How can a small binder grip a surface that mixes charged and greasy side chains? Covering nonpolar groups frees ordered water, but burying a charge is costly unless a partner replaces the water it loses. The target here, a HEAT repeat protein from Micromonosporaceae, posed this problem across a largely helical site, and the binder was a 65-residue minibinder. All structures and outcomes below were computed, not measured.

Target sequence: MPRPDPPPSALAAATSPDWATRAQAAQQLAPWADRDDIAAILSELVLDTGDTFVTESACVALLERGDVHGIRLIARAIVKLDYLVARVAANAEYPVYSSHIDHIYEAVSRHLLPNGPVHEVLNTCNTLSQDPDTDTAAGAAELLQWVRPWA

Starting binder: MKFKKFMDLVQKLIKSGFSKESIKELIEFLSSLSPDERIYYASFLLWLFFGIDFGEEVYELMRYR

In silico complex, binder last:
């Protein structure tokens, strides 16, 4: 089935100064998370510096895909976030990324509870923990720690 | 990771069958939160255990948090 390109309005919305518009862009673009160019945009929305509502909305949309592509992006975002937090702290900068990980964790929790797809997510994370991309594998290992207690 | 610590306590509560000790630990955690955080975390418990959803208005309490 040929899939249409993402709406140009959604691509434009991803960089809007308005946080609600950026959150909507994440929802609209999540179906294309399997494309490298869209995955890059979604990854930036997960790490949005302006509002953690965008972060959480992007993660919810990625999880709602129900496939490996959404989980892979979240795994990679976790590792990138760990790096960014450490770099900000090392440079004595304002801690702009201080709460993002908590919002990602919350999105995952809401997806799994009360009757969400714990075993499907667990199996996906197990597969990704063996991914040749070390950031994907490391992020998936972190996600495994989050998911396993609910299995 | 404040929310993760919260969820660890919730899991402990569930696994212990709502033991007196696990309830006390959760109450102590909630007591350490700001009023807005407390409302947000309490709303999560209501959603989780009773299916009560307060919507986006409650989420606004935790933006940038």
């Amino acid at each position: 089935m040929p899939r249409p390109d993402p709406p140009p309005s959604a691509l434009a919305a991803a960089t809007s100064p308005d946080w609600a518009t950026r959150a909507q862009a994440a929802q609209q673009l999540a179906p294309w998370a399997d494309r490298d160019d869209i995955a890059a945009i979604l990854s930036e929305l997960v790490l949005d510096t302006g509002d953690t509502f965008v972060t959480e909305s992007a993660c919810v949309a990625l999880l709602e895909r129900g496939d490996v592509h959404g989980i892979r992006l979240i795994a990679r975002a976790i590792v990138k976030l760990d790096y960014l937090v450490a770099r900000v702290a090392a440079n004595a900068e304002y801690p702009v990324y201080s709460s993002h990980i908590d919002h990602i964790y919350e999105a995952v929790s809401r997806h799994l509870l009360p009757n969400g797809p714990v075993h499907e997510v667990l199996n996906t994370c197990n597969t990704l923990s063996q991914d040749p991309d070390t950031d994907t594998a490391a992020g998936a290992a972190e996600l495994l720690q989050w998911v396993r207690p609910w299995a | 990771m404040k929310f993760k610590k919260f969820m660890d306590l919730v899991q402990k509560l569930i696994k212990s069958g709502f033991s007196k000790e696990s309830i006390k630990e959760l109450i102590e955690f909630l007591s350490s939160l700001s009023p807005d955080e407390r409302i947000y975390y309490a709303s999560f418990l209501l959603w989780l255990f009773f299916g009560i959803d307060f919507g986006e208005e409650v989420y606004e309490l935790m933006r940038y948090r």

Each step made one or more swaps in the binder and was compared with the baseline, the best design up to that point.

## Step 1

Met62 to Arg, in the binder's fourth helix, strongly favored predicted binding. Methionine had only grazed the target's Thr52 and His103. Arginine formed salt bridges with the target's Asp102 and Glu106 and hydrogen-bonded to His103. Its long, positive side chain probably suited this acidic patch, and it entered the baseline.

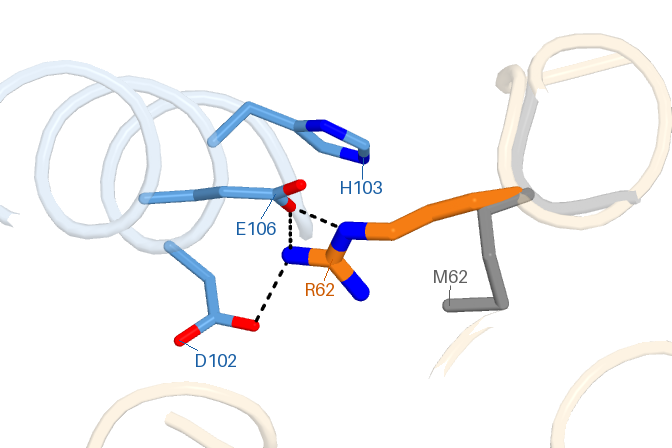
Met62 to Arg near Asp102, His103 and Glu106, with the old side chain gray, the new one orange and target residues blue. Here and below, any dashes link polar atoms that lie close in one sampled model; the text goes by what most predictions agree on, which may be fewer bonds.

## Step 2

With Tyr40 to Val and Tyr64 to Phe, predicted affinity fell sharply. Tyr40, in helix 3, had hydrogen-bonded to the target's Glu106 and Arg110, and Tyr64, in helix 4, had contacted its Thr52. Neither replacement held a steady contact. The binder's Arg62 also traded the target's Asp102 for Glu56 and approached the like-charged Arg110. Either swap could have been responsible, and both were dropped.

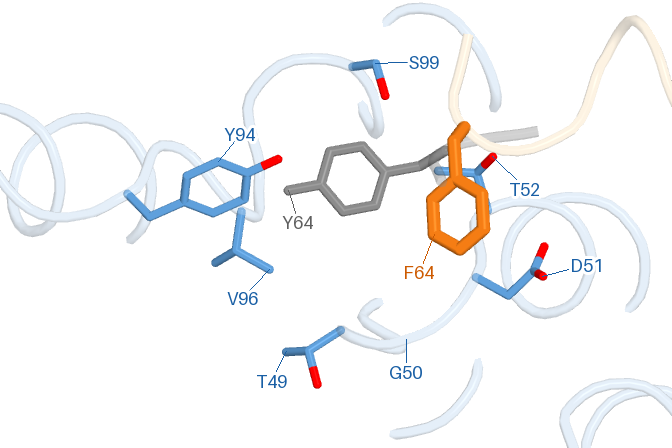
Tyr64 to Phe near target residues including Gly50, Asp51 and Thr52.

## Step 3

Asp8 to Glu, Ser31 to Asn and Ala42 to Thr together brought a predicted improvement. These positions, in helices 1, 2 and 3 respectively, had no steady target contact before or after. The binder's Tyr59 gained hydrogen bonds to the target's Thr52 and Phe53, so the effect may have been indirect. All three were kept, with none individually credited.

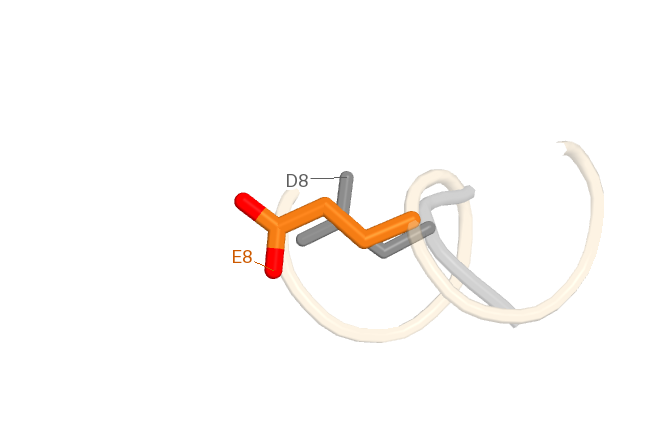
Asp8 to Glu, with no target residue close enough to draw.

## Step 4

The variant with Phe3 to Met and Arg63 to Gln was predicted to bind worse. In helix 1, Met3 preserved phenylalanine's contacts with the target's Asp102 and Glu106. In helix 4, Gln63 gave up arginine's salt bridge to the target's Asp51 and its contact with Trp19, making a backbone hydrogen bond to His103 instead. The lost charge was a plausible but unproven cause. Neither swap was kept.

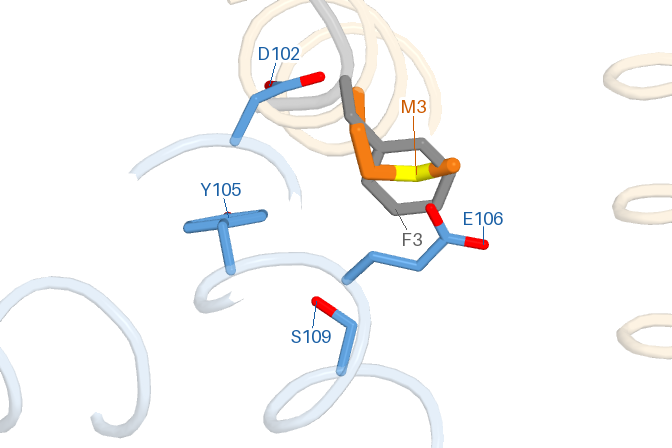
Phe3 to Met near the target's Asp102, Tyr105, Glu106 and Ser109.

## Step 5

Lys4 to Arg, Tyr41 to Arg and Leu48 to Ala strongly disfavored predicted binding and were discarded. No reliable complex emerged. Previously, Lys4 had contacted the target's Asp102 and Tyr105, Tyr41 had brushed Asp102, and Leu48 had rested against Leu113 and Pro114. Alanine may have left that greasy patch uncovered, but the swaps could not be separated.

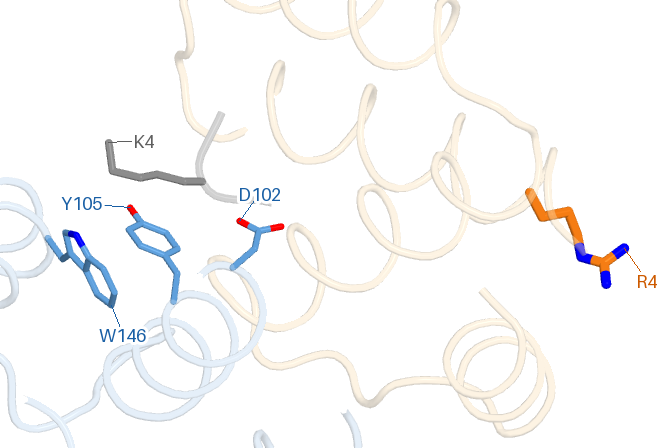
Lys4 to Arg, overlaid on the earlier pose, near the target's Asp102, Tyr105 and Trp146.

## Step 6

With Lys4 to Arg and Glu60 to Tyr, modelled affinity fell, and the baseline stood. Arg4 retained lysine's contacts, while position 60, in helix 4, lost a faint touch on the target's Trp19. The binder's Met1 and Gln11 lost contact with the target's Tyr105 and Pro149, respectively. Because a complex still formed, Arg4 alone probably did not explain step 5.

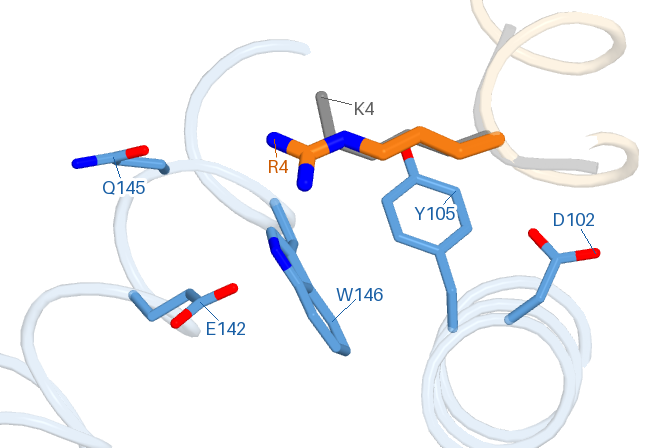
Lys4 to Arg near target residues including Asp102, Tyr105 and Trp146.

## Step 7

Tyr59 to Lys with Arg65 to Phe was a predicted improvement, and both joined the baseline. Tyr59, in helix 4, had hydrogen-bonded to the target's Thr52, Phe53, Glu56 and His103, yet lysine made no steady contact. The terminal residue 65 only skimmed the target before and after. The contacts did not explain the gain, a reminder that a well-connected residue can be replaceable.

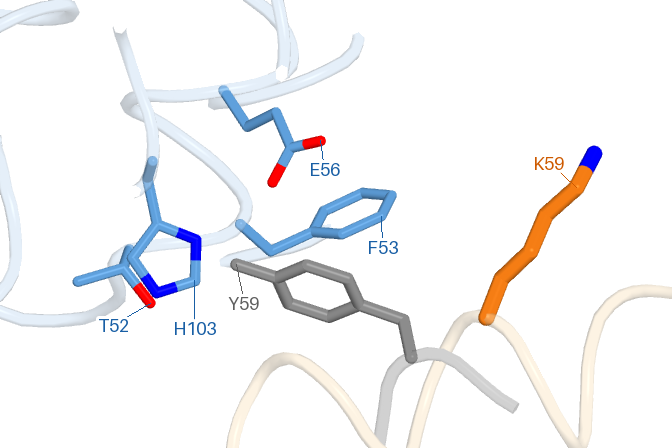
Tyr59 to Lys near the target's Thr52, Phe53, Glu56 and His103.

## Step 8

The Ile14 to Leu variant was predicted to bind about as well. In helix 1, leucine settled against the target's Trp150, which isoleucine had only grazed. Both are similarly sized and nonpolar, so the closer fit apparently added little. Ile14 stayed.

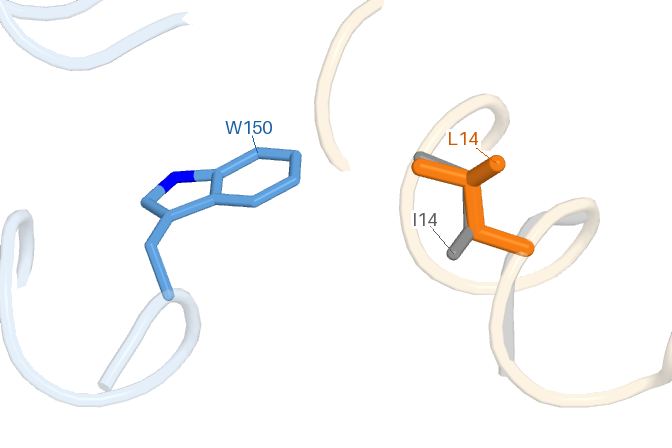
Ile14 to Leu beside the target's Trp150.

## Step 9

Met7 to Glu, in helix 1, strongly disfavored predicted binding. Methionine had lain against the target's Tyr105 and Trp150, whereas glutamate yielded no dependable pose. Burying a carboxylate against aromatic rings probably cost too much lost hydration. Met7 stayed.

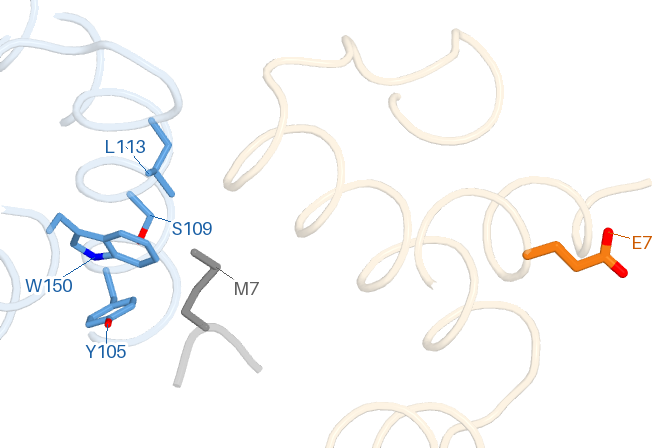
Met7 to Glu, overlaid on the earlier pose, near the target's Tyr105, Ser109, Leu113 and Trp150.

## Step 10

With Phe3 to Leu, Tyr41 to Thr and Arg62 to His, expected affinity dropped steeply. The variant could not be placed reliably and was set aside. It removed both the Phe3 ring from the target's Tyr105 and Glu106 and the Arg62 charge from Asp102 and Glu106. Tyr41 had made only marginal contact. Blame could not be apportioned.

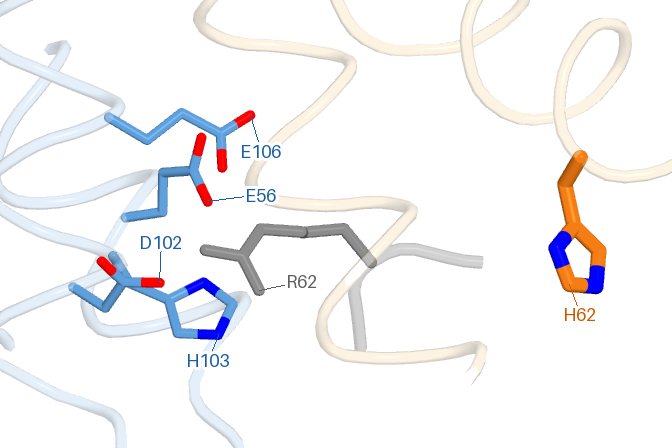
Arg62 to His, overlaid on the earlier pose, near the target's Glu56, Asp102, His103 and Glu106.

## Step 11

Gln11 to Glu was a large predicted setback. Glutamine, in helix 1, had leaned on the target's Pro149 and Trp150, but glutamate gave no trustworthy complex. Their shapes are nearly identical, so the negative charge was the likely problem, as at position 7. Gln11 stayed.

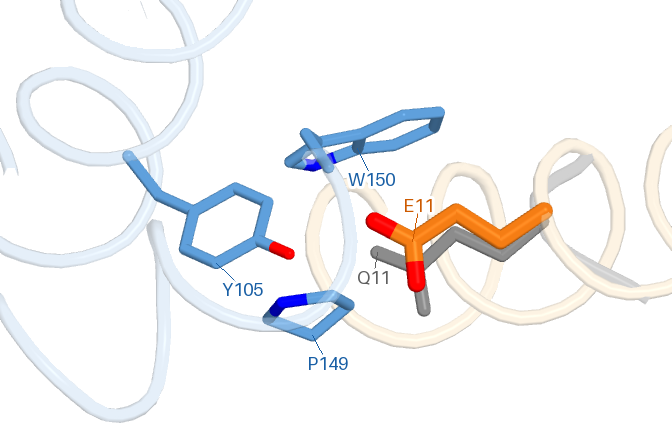
Gln11 to Glu, overlaid on the earlier pose, near the target's Tyr105, Pro149 and Trp150.

## Step 12

The Arg62 to Tyr variant was predicted to bind far worse and was dropped. Tyrosine touched the target's Glu56, His103 and Glu106 and hydrogen-bonded to Glu106, but the salt bridges to Asp102 and Glu106 vanished. Bulk and a hydroxyl apparently could not replace positive charge.

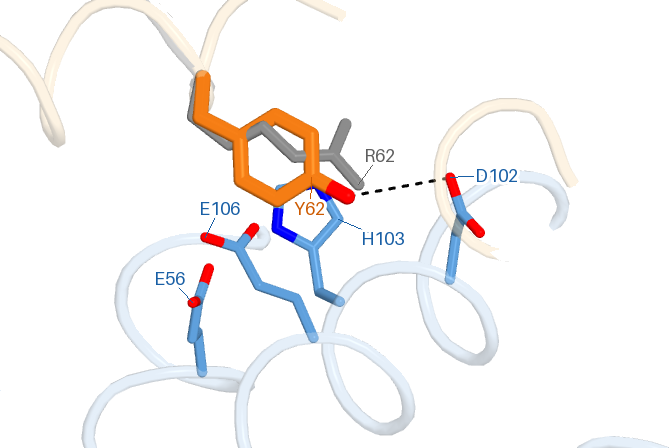
Arg62 to Tyr near the target's Glu56, Asp102, His103 and Glu106.

## Step 13

Arg38 to Leu had a neutral influence on predicted binding. Neither side chain at this helix 3 position steadily touched the target, which probably explained why such different chemistry mattered so little. Arg38 stayed.

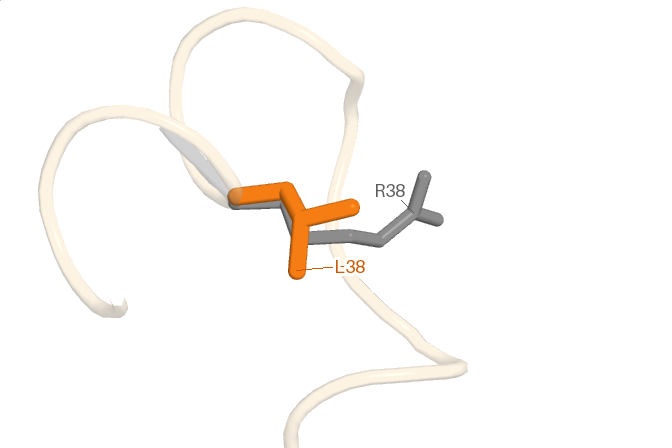
Arg38 to Leu, with no target residue close enough to draw.

## Step 14

With Arg62 to His alone, predicted affinity fell sharply, so Arg62 stayed. Histidine hydrogen-bonded to the target's His103 and Glu106, but, being shorter and mostly uncharged, it formed no salt bridge. Like methionine and tyrosine, it pointed to the value of charge here. This swap may also have accounted for much of step 10.

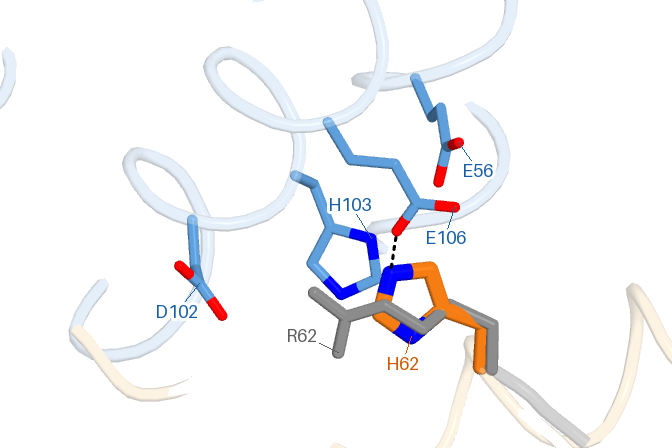
Arg62 to His near the target's Glu56, Asp102, His103 and Glu106.

## Step 15

Phe3 to His, Gln11 to Val and Arg62 to Ala amounted to a large predicted setback, with no credible pose. The swaps altered residues that had met the target's Tyr105, Trp150 and acidic patch, respectively. Losing Arg62 might have sufficed, so little was learned about the others. None was kept.

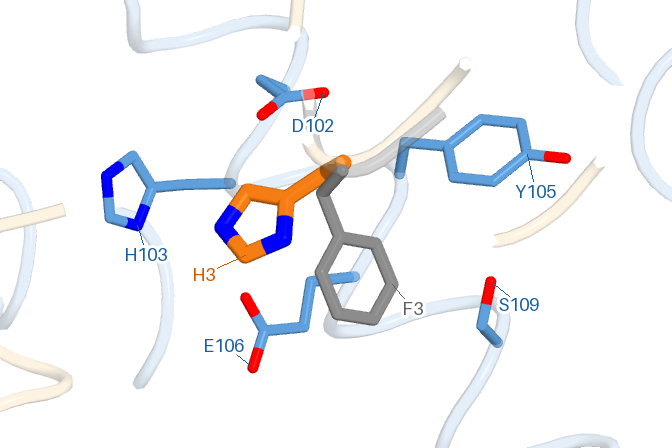
Phe3 to His, overlaid on the earlier pose, near target residues including Asp102, Tyr105 and Glu106.

## Step 16

The variant with Lys2 to His, Gln11 to Ile and Tyr40 to Arg was predicted to bind far worse and was discarded. His2 lost lysine's backbone hydrogen bond to the target's Asp102, while Ile11 still met Pro149 and Trp150. Arg40 paired with the target's Glu106 but lacked tyrosine's bond to Arg110, and the binder's Arg62 lost its bridge to Asp102. The two arginines may have competed, though no swap was isolated.

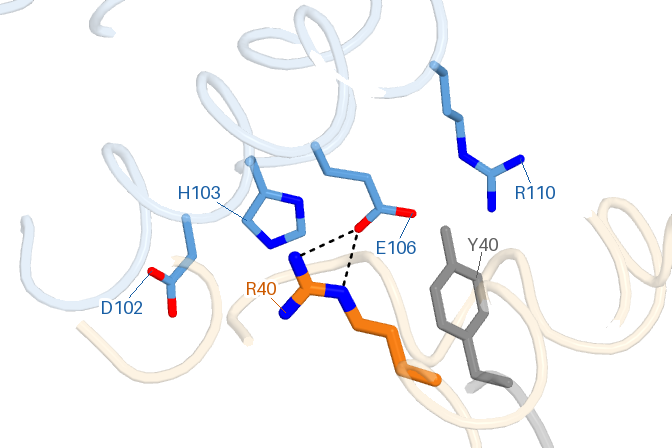
Tyr40 to Arg near the target's Asp102, His103, Glu106 and Arg110.

## Step 17

Lys2 to Asn, Lys15 to Gly and Arg63 to Leu strongly disfavored predicted binding and were dropped. Asn2 lost the backbone bond to the target's Asp102. Gly15 lost a faint contact with its Pro149 and may have loosened helix 1. Leu63 still covered the target's Trp19 and Phe53 but could not pair with Asp51, echoing step 4 without isolating the cause.

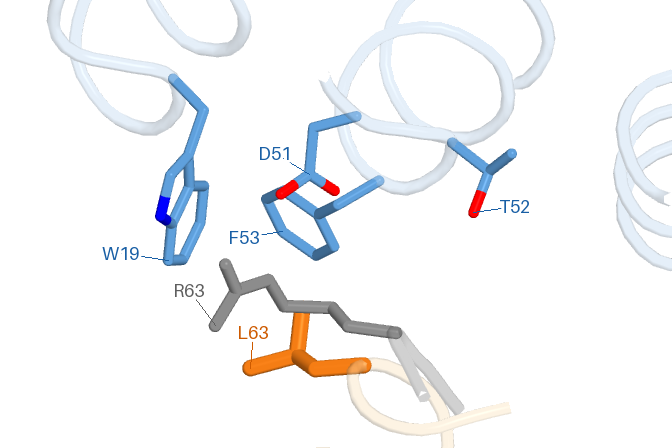
Arg63 to Leu near the target's Trp19, Asp51, Thr52 and Phe53.

## Step 18

With Phe44 to Tyr, predicted affinity fell. Phenylalanine, in helix 3, had rested against the target's Arg110, whereas tyrosine only skimmed Glu106, Ser109 and Arg110. The added hydroxyl may have displaced the ring without finding a partner. Phe44 stayed.

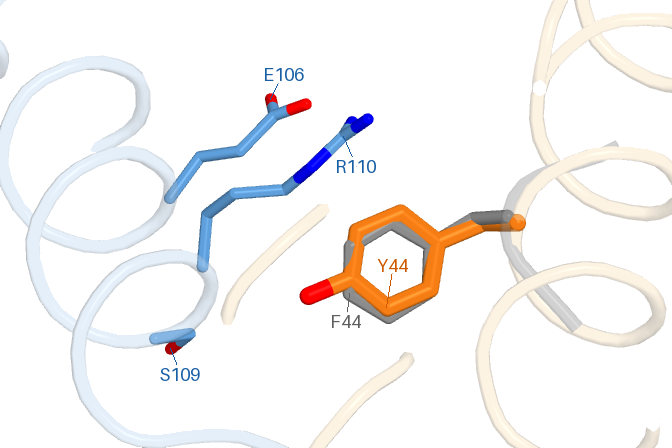
Phe44 to Tyr near the target's Glu106, Ser109 and Arg110.

## The final design

The best design emerged from step 7 and was predicted to bind far better than the start, with a confidently modelled interface. It carried Asp8 to Glu, Ser31 to Asn, Ala42 to Thr, Tyr59 to Lys, Met62 to Arg and Arg65 to Phe.

Final binder: MKFKKFMELVQKLIKSGFSKESIKELIEFLNSLSPDERIYYTSFLLWLFFGIDFGEEVKELRRYF

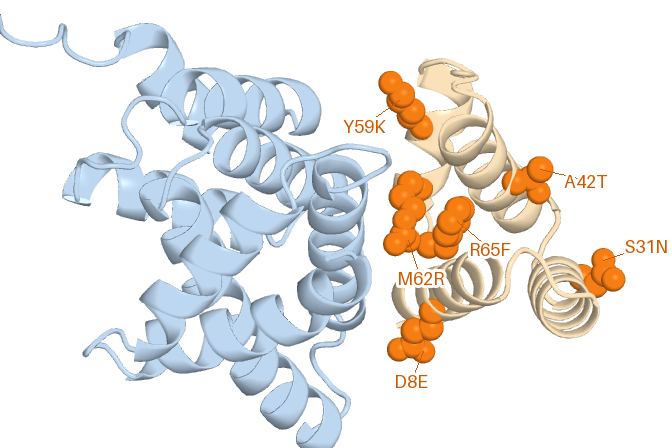
The final complex, with the target pale blue, the binder pale orange and side chains differing from the start as orange spheres.

## What this target wants

The predictions most clearly favored arginine at binder position 62, reaching the target's Asp102 and Glu106. Methionine, tyrosine and histidine were all far poorer there. They also favored uncharged Met7 and Gln11 against the target's Tyr105, Pro149 and Trp150, and phenylalanine over tyrosine at position 44, against Arg110.

Other binder positions had less direct support, having been changed only in groups or not at all. Arg63 offered a positive charge for the target's Asp51, and Tyr40 a hydroxyl for Glu106 and Arg110. Trp47 and Leu48 provided large nonpolar side chains for the target's Leu113 and Pro114, while binder residues 2 to 4 held Asp102 through their backbone.

The predictions argued against putting negative charge at positions 7 or 11, and against trading the salt bridges at position 62 for hydrogen bonds or bulk.